What a nanobody needs to bind a plant autophagy-related protein

Target, an autophagy-related protein from Pentapetalae: MGKAKSFKDEFTFEQRLDEATDMLAKYPDRVPVIAEKYSRTDLPVLEKKKFLVPKDMSVGHFIHILSGRLRLAPGKALFVFVKDTLPQTSCLLNSVYETYKDEDGFLYMCYSSEKTFGGVATVL

Starting nanobody, numbered sequentially along the chain: QLQLVESGGGLVQAGGSLRLSCTASGSTKAMGWFRQGPGKEREFVAYIIWKTGGIYYADSVKGRFTISRDNAKNTLYLQMNSLKSEDTAVYYCAAIPPTPRFPRVWGKGTRVTVSS

This is the structural model for those sequences.
């Protein structure tokens, strides 16, 4: 079985822009988030990858929600990357959204069992 | 029927500035700008969510273009600075009506030509 099709591969830019616009207009206290599996991680694929997250929710709270959705065993590591950065767990989703939102209006997050983005270590 | 009227296009030298305007005949959920250069597909430029004022830019124009609005006049603006030849295009105003599932409405476009 190959990789699941990413949200950006599944929908055109205009489809994604219109969807995010509708969500933002309907729900001014929330931000639209796409959470997708890092391709090299052993974590399961989320059943639903699209979230409307309260602006005042912390990244740490959101990671906790994702852990539950993924049905992870207690103590299983879960990290969330935005682009190639690990946001601090105390950051509010709105702060992360305003800094890293995509051109299409979604915030894209990548989840992994490892703290190092990119997987294979560069030998230095 | 929601109608959009653009103005402000023209000929400008590279490094110059232009300001585009778009007036909507009624309420919108969002308004923005797209552009289509010679031989290219239409591309997103900038967008504003009318209710919240949320603003979104294409990466190619960040730092050079500024989208803004005047709610009282139902008018959208695009301030284009540091213009480059690749900014040459027909610029289209677009709006999403407040009615659910109604298609995006387009203006007729205004031409911007950036010369060297």
């Amino acid at each position: 079985m190959g990789k699941a099709k990413s949200f950006k591969d599944e929908f055109t830019f205009e489809q994604r822009l219109d969807e995010a616009t509708d969500m933002l207009a309907k729900y001014p206290d929330r931000v639209p988030v796409i959470a997708e599996k890092y391709s090299r991680t052993d974590l399961p694929v989320l059943e639903k990858k699209k979230f409307l997250v309260p602006k005042d929710m912390s990244v740490g709270h959101f990671i906790h929600i994702l852990s539950g959705r993924l049905r992870l065993a207690p103590g299983k590591a879960l990290f969330v990357f935005v682009k190639d950065t690990l946001p601090q767990t105390s950051c509010l989703l709105n702060s992360v959204y305003e800094t890293y939102k995509d051109e299409d209006g979604f915030l894209y997050m990548c989840y992994s069992s490892e703290k190092t983005f990119g997987g294979v270590a560069t030998v230095l | 029927q929601l109608q959009l009227v653009e103005s402000g296009g023209g000929l400008v030298q590279a490094g110059g500035s232009l300001r585009l305007s778009c007036t909507a005949s009624g309420s919108t959920k969002a308004m923005g700008w797209f552009r289509q250069g010679p031989g290219k597909e239409r591309e997103f430029v900038a967008y504003i969510i009318w209710k919240t004022g949320g603003i979104y830019y294409a990466d190619s124009v960040k730092g050079r273009f500024t989208i803004s609005r005047d709610n009282a006049k139902n008018t959208l603006y695009l301030q284009m600075n540091s213009l480059k030849s690749e900014d040459t295009a027909v610029y289209y105003c677009a709006a999403i009506p407040p009615t659910p599932r109604f298609p995006r409405v387009w203006g007729k476009g205004t031409r911007v030509t950036v010369s060297s």

Every structure and binding outcome here comes from prediction, and none from measurement.

1. Is binding preserved in the K29H, I49W candidate? No, predicted binding falls sharply. In the starting design, our baseline, Lys29 forms a salt bridge with target Asp22, and Ile49 rests against target Thr21 and Ala25. The candidate cannot be placed reliably. Lost charge or added bulk could be responsible.

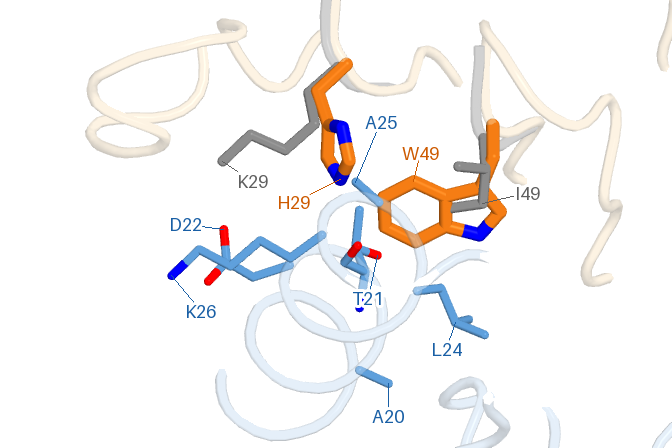
K29H and I49W overlaid on the baseline pose, with old side chains gray, new ones orange, and target residues including Thr21, Asp22 and Ala25 blue. Throughout, dashed lines are the polar contacts of just the one model drawn; the description keeps to bonds found in a majority of the models.

2. Should T52A with Y56S enhance or reduce affinity? The pair is expected to reduce it greatly. Binder Thr52 only grazes the target, whereas Tyr56 lies against target Leu24, Lys101 and Gly105 and hydrogen-bonds to Tyr97. No convincing complex forms, plausibly because serine leaves the ring's space empty.

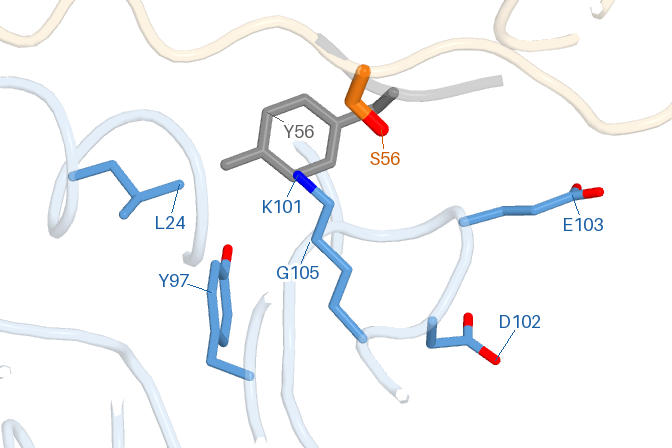
Y56S beside target Leu24, Tyr97, Lys101 and Gly105.

3. Does R104F cost us anything? Yes, modelled binding weakens. Binder Arg104 makes salt bridges with Glu14 and Asp18 on a target helix. Phenylalanine cannot pair with these acids, which may be why the pose becomes uncertain.

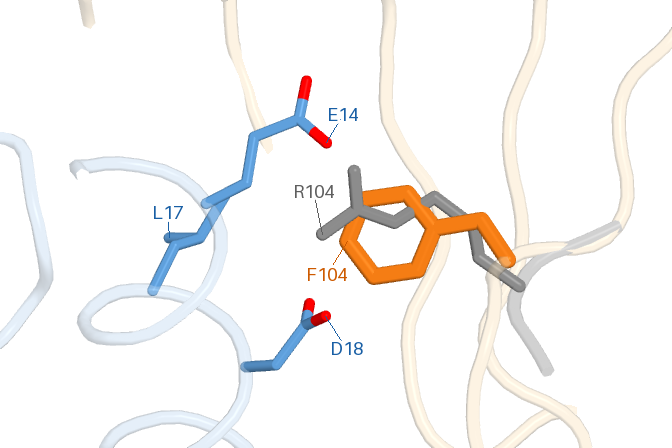
R104F overlaid on the baseline pose near target Glu14, Leu17 and Asp18.

4. Relative to the baseline, would I49H raise or lower binding? Lower it considerably, the prediction says, leaving no dependable pose. Isoleucine fits against target Thr21 and Ala25, and a polar ring probably suits that largely nonpolar patch poorly.

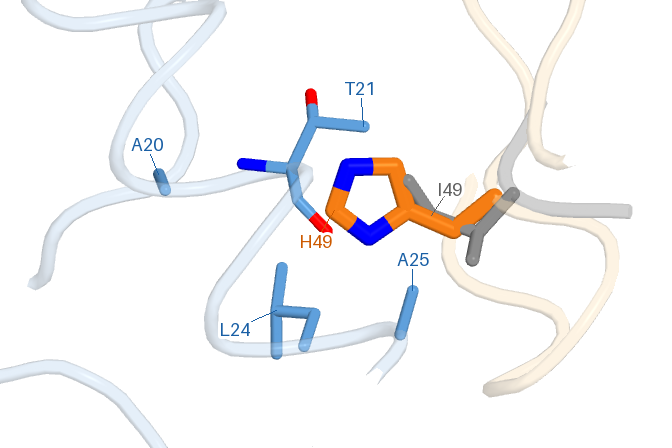
I49H overlaid on the baseline pose near target Thr21, Leu24 and Ala25.

5. Is binding preserved with I55T? Preserved and improved, by prediction, so this becomes the baseline. Either residue makes a backbone hydrogen bond to target Lys101. Binder Ile49 gains contact with target Leu24, while binder Tyr47 loses target Leu17. These shifts do not clearly explain the gain.

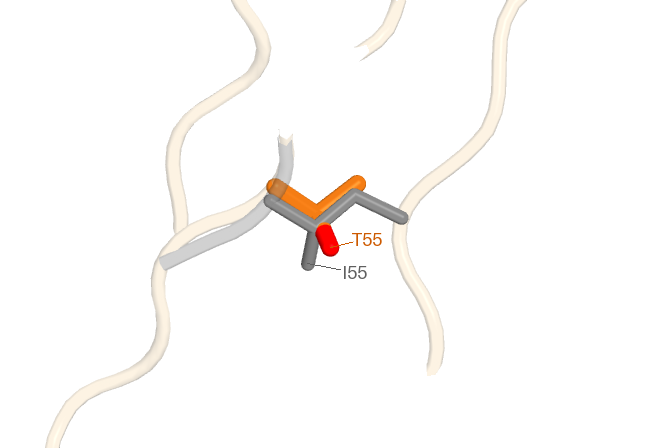
I55T, with no target residue close enough to be drawn.

6. Are K51V and I96R together affinity-enhancing or affinity-reducing? They are expected to be strongly enhancing, and both join the baseline. Val51 settles against target Ala25, which lysine only brushed. Ile96 touched target Asp18 and Thr21; Arg96 forms salt bridges with Asp18 and Asp22. Matching charge to this acidic helix is a plausible reason, though the mutations are not separated here.

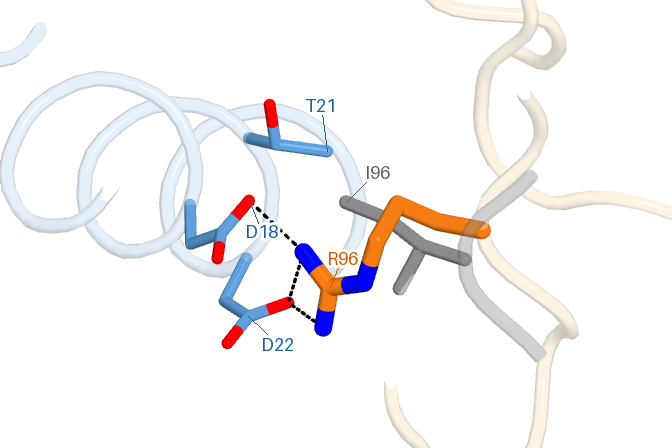
I96R beside target Asp18, Thr21 and Asp22.

7. Do A30L and V51S cost us any binding? Yes, a large loss is predicted. Ser51 scarcely reaches target Ala25, where valine sat snugly. Leu30 presses on target Thr21, which alanine only skimmed, and binder Lys29 loses its packing against target Thr21 and Ala25. The larger residue 30 may crowd its neighbour.

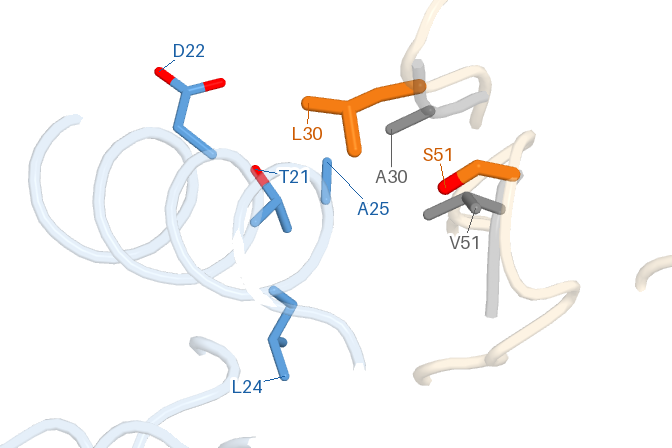
A30L and V51S near target Thr21, Asp22, Leu24 and Ala25.

8. Would A30N with Y47M raise or lower binding? Lower it, and steeply, in the model. Asn30 adds a hydrogen bond to target Thr21, and Met47 keeps tyrosine's partners, target Leu17 and Thr21. Yet binder Lys29 again loses its packing, and binder Phe44 leaves target Glu103. A new hydrogen bond need not offset disturbances elsewhere.

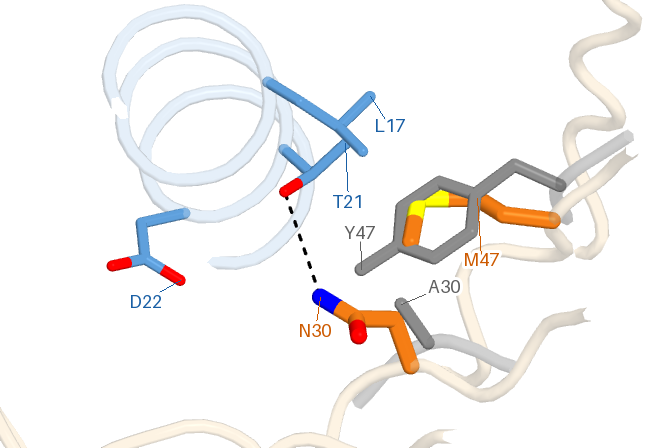
A30N and Y47M near target Leu17, Thr21 and Asp22.

9. Is binding preserved in the R96I, R104K candidate? No, it is predicted to be much reduced. Ile96 touches target Thr21 but gives up the salt bridges to Asp18 and Asp22. Lys104 still pairs with target Asp18 but no longer with Glu14. Together they seem to leave the helix's acids poorly matched.

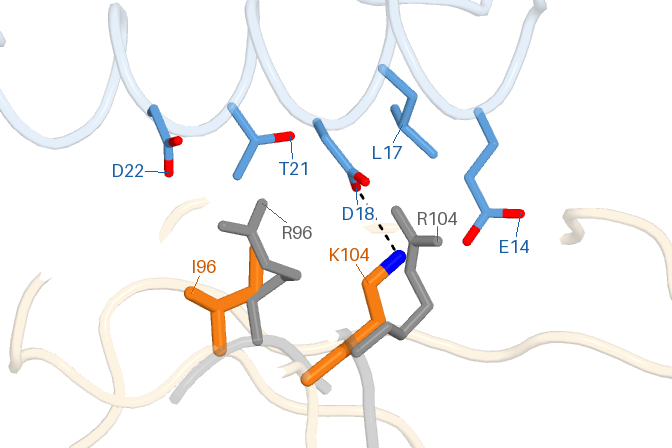
R96I and R104K facing target Glu14, Asp18, Thr21 and Asp22.

10. Should V51G with T52S enhance or reduce affinity? Neither is expected, and the baseline stays. Val51 touched target Ala25, and Thr52 the target loop residue Pro28. Their smaller replacements hold no lasting contact, so both interactions appear dispensable. That points suspicion toward Leu30 in candidate 7.

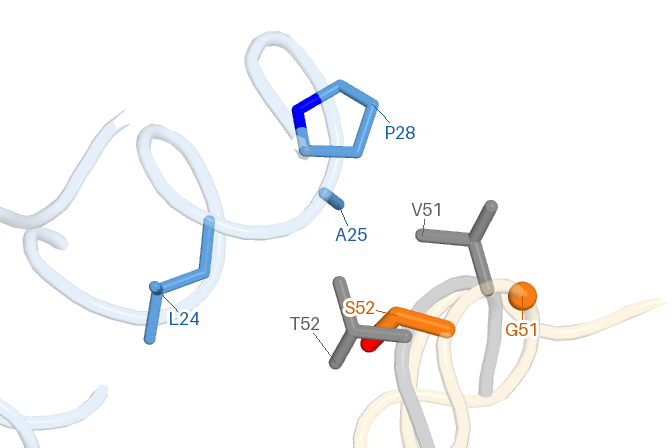
V51G and T52S near target Leu24, Ala25 and Pro28.

11. Does I49V cost us anything? No, computed binding holds, though the mutation is not carried forward. Valine keeps isoleucine's contact with target Leu24 and drops Thr21. Unlike histidine, it remains branched and nonpolar, which may be what matters.

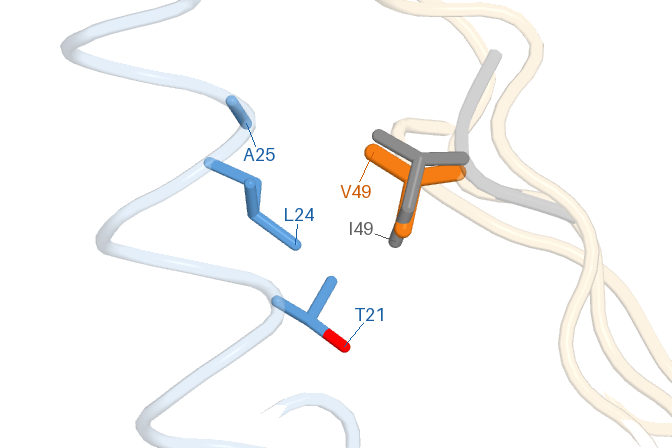
I49V beside target Thr21, Leu24 and Ala25.

12. Would Y56M with R96H raise or lower binding? Neither; predicted binding is about the same, and the baseline stands. Met56 loses the hydrogen bond to target Tyr97 and the contact with Lys101, but lies against Leu17 and Gly105. His96 trades arginine's salt bridges for a hydrogen bond to target Asp18, and also touches Thr21. Both may be workable substitutes, unless one offsets the other.

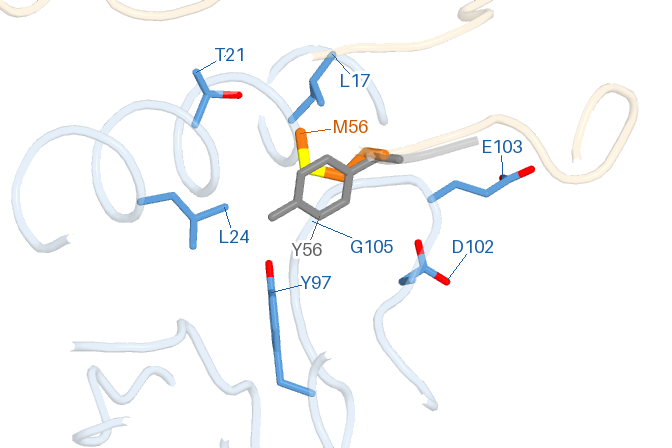
Y56M among target Leu17, Leu24, Tyr97 and Gly105.

13. Is binding preserved with K29Q and R96H? No, modelled binding is reduced. His96 behaves as in the previous candidate, while Gln29 stays against target Thr21 and Ala25 but loses lysine's salt bridge to Asp22. Neither position now offers that acid a charged partner, a likely cause of the decline.

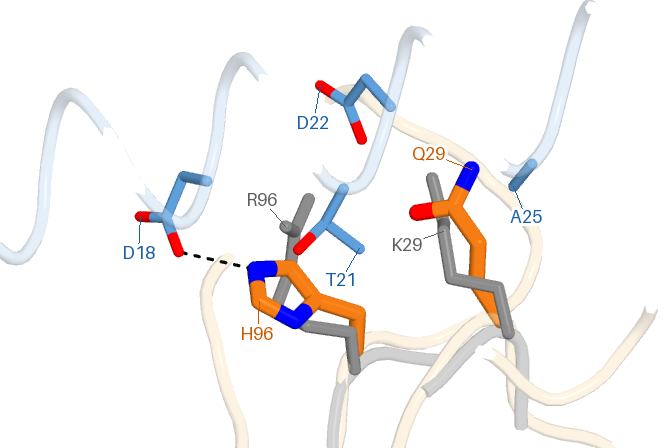
K29Q and R96H near target Asp18, Thr21, Asp22 and Ala25.

14. Is Y47D affinity-enhancing or affinity-reducing? It is expected to be severely reducing. Tyr47 covers target Leu17 and Thr21, and with aspartate no trustworthy pose emerges. A short, negative side chain probably both removes that cover and repels the acidic helix.

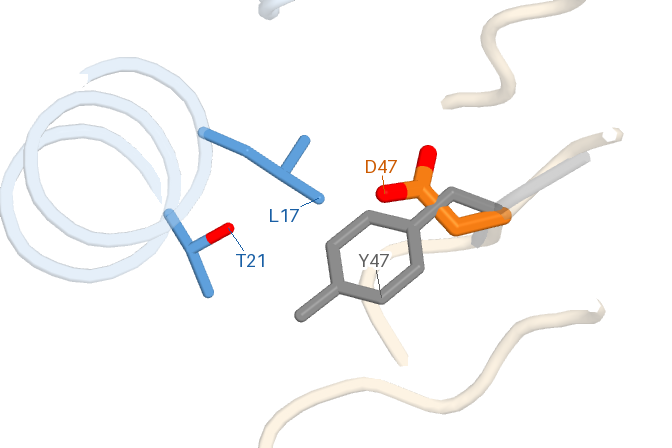
Y47D overlaid on the baseline pose beside target Leu17 and Thr21.

15. Does T52S alone cost us any binding? No real cost is predicted, and the baseline is unchanged. Serine lets go of target Pro28, and binder Val51 slips off target Ala25, again suggesting that these contacts contribute little.

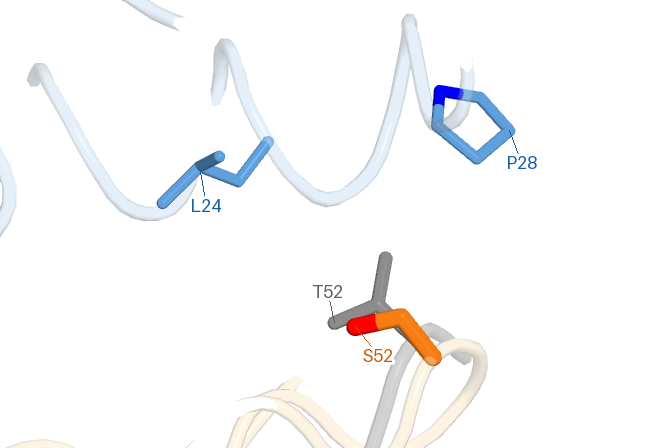
T52S near target Leu24 and Pro28.

16. Relative to the baseline, would T55I with R96I raise or lower binding? Lower it markedly, according to the prediction. Residue 55 keeps its backbone hydrogen bond to target Lys101, while Ile96 meets target Asp18 and Thr21 without arginine's salt bridges. This candidate is simply the start plus K51V, so valine alone appears unable to supply the baseline's advantage.

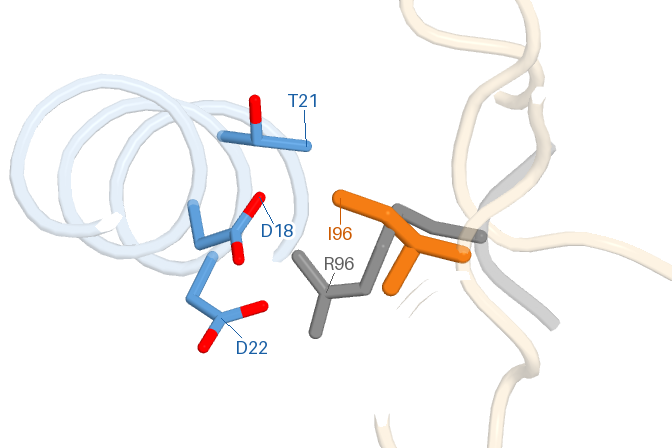
R96I beside target Asp18, Thr21 and Asp22.

The best design overall is candidate 6, carrying K51V, I55T and I96R. It has a confidently modelled interface and is predicted to bind far better than the start.

Its sequence: QLQLVESGGGLVQAGGSLRLSCTASGSTKAMGWFRQGPGKEREFVAYIIWVTGGTYYADSVKGRFTISRDNAKNTLYLQMNSLKSEDTAVYYCAARPPTPRFPRVWGKGTRVTVSS

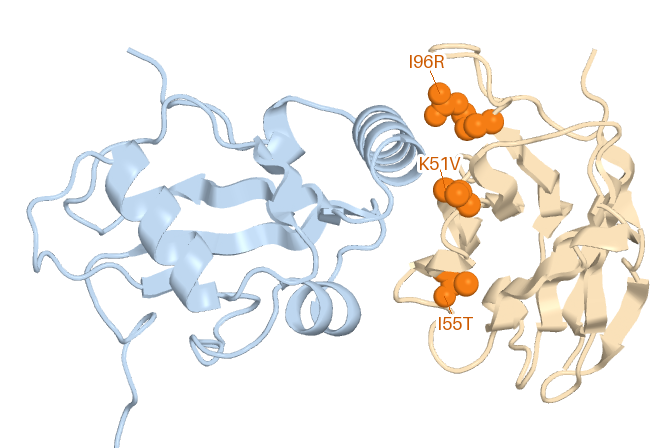
The whole final complex, target pale blue and binder pale orange, with the K51V, I55T and I96R side chains as orange spheres.

So what does this target want? The predictions favor positive charge along its acidic helix: binder Lys29 facing target Asp22, Arg96 spanning Asp18 and Asp22, and Arg104 spanning Glu14 and Asp18. Histidine may serve at 96, but held level only in a candidate with Lys29 and Met56.

They also favor nonpolar cover for target Leu17, Thr21 and Leu24, from binder Tyr47 and a branched residue at 49, either isoleucine or valine. Near target Lys101, they prefer threonine to isoleucine at binder position 55 and seem to want a large side chain at 56. Binder Phe44 and Asp59 both contact target Glu103, but their importance is untested.

Binder positions 51 and 52 tolerate small residues. The predictions discourage histidine at 49, aspartate at 47 and phenylalanine at 104. On the less certain evidence of paired mutations, they also argue against enlarging Ala30, putting tryptophan at 49 or serine at 56, and leaving the target helix's acids without positive partners.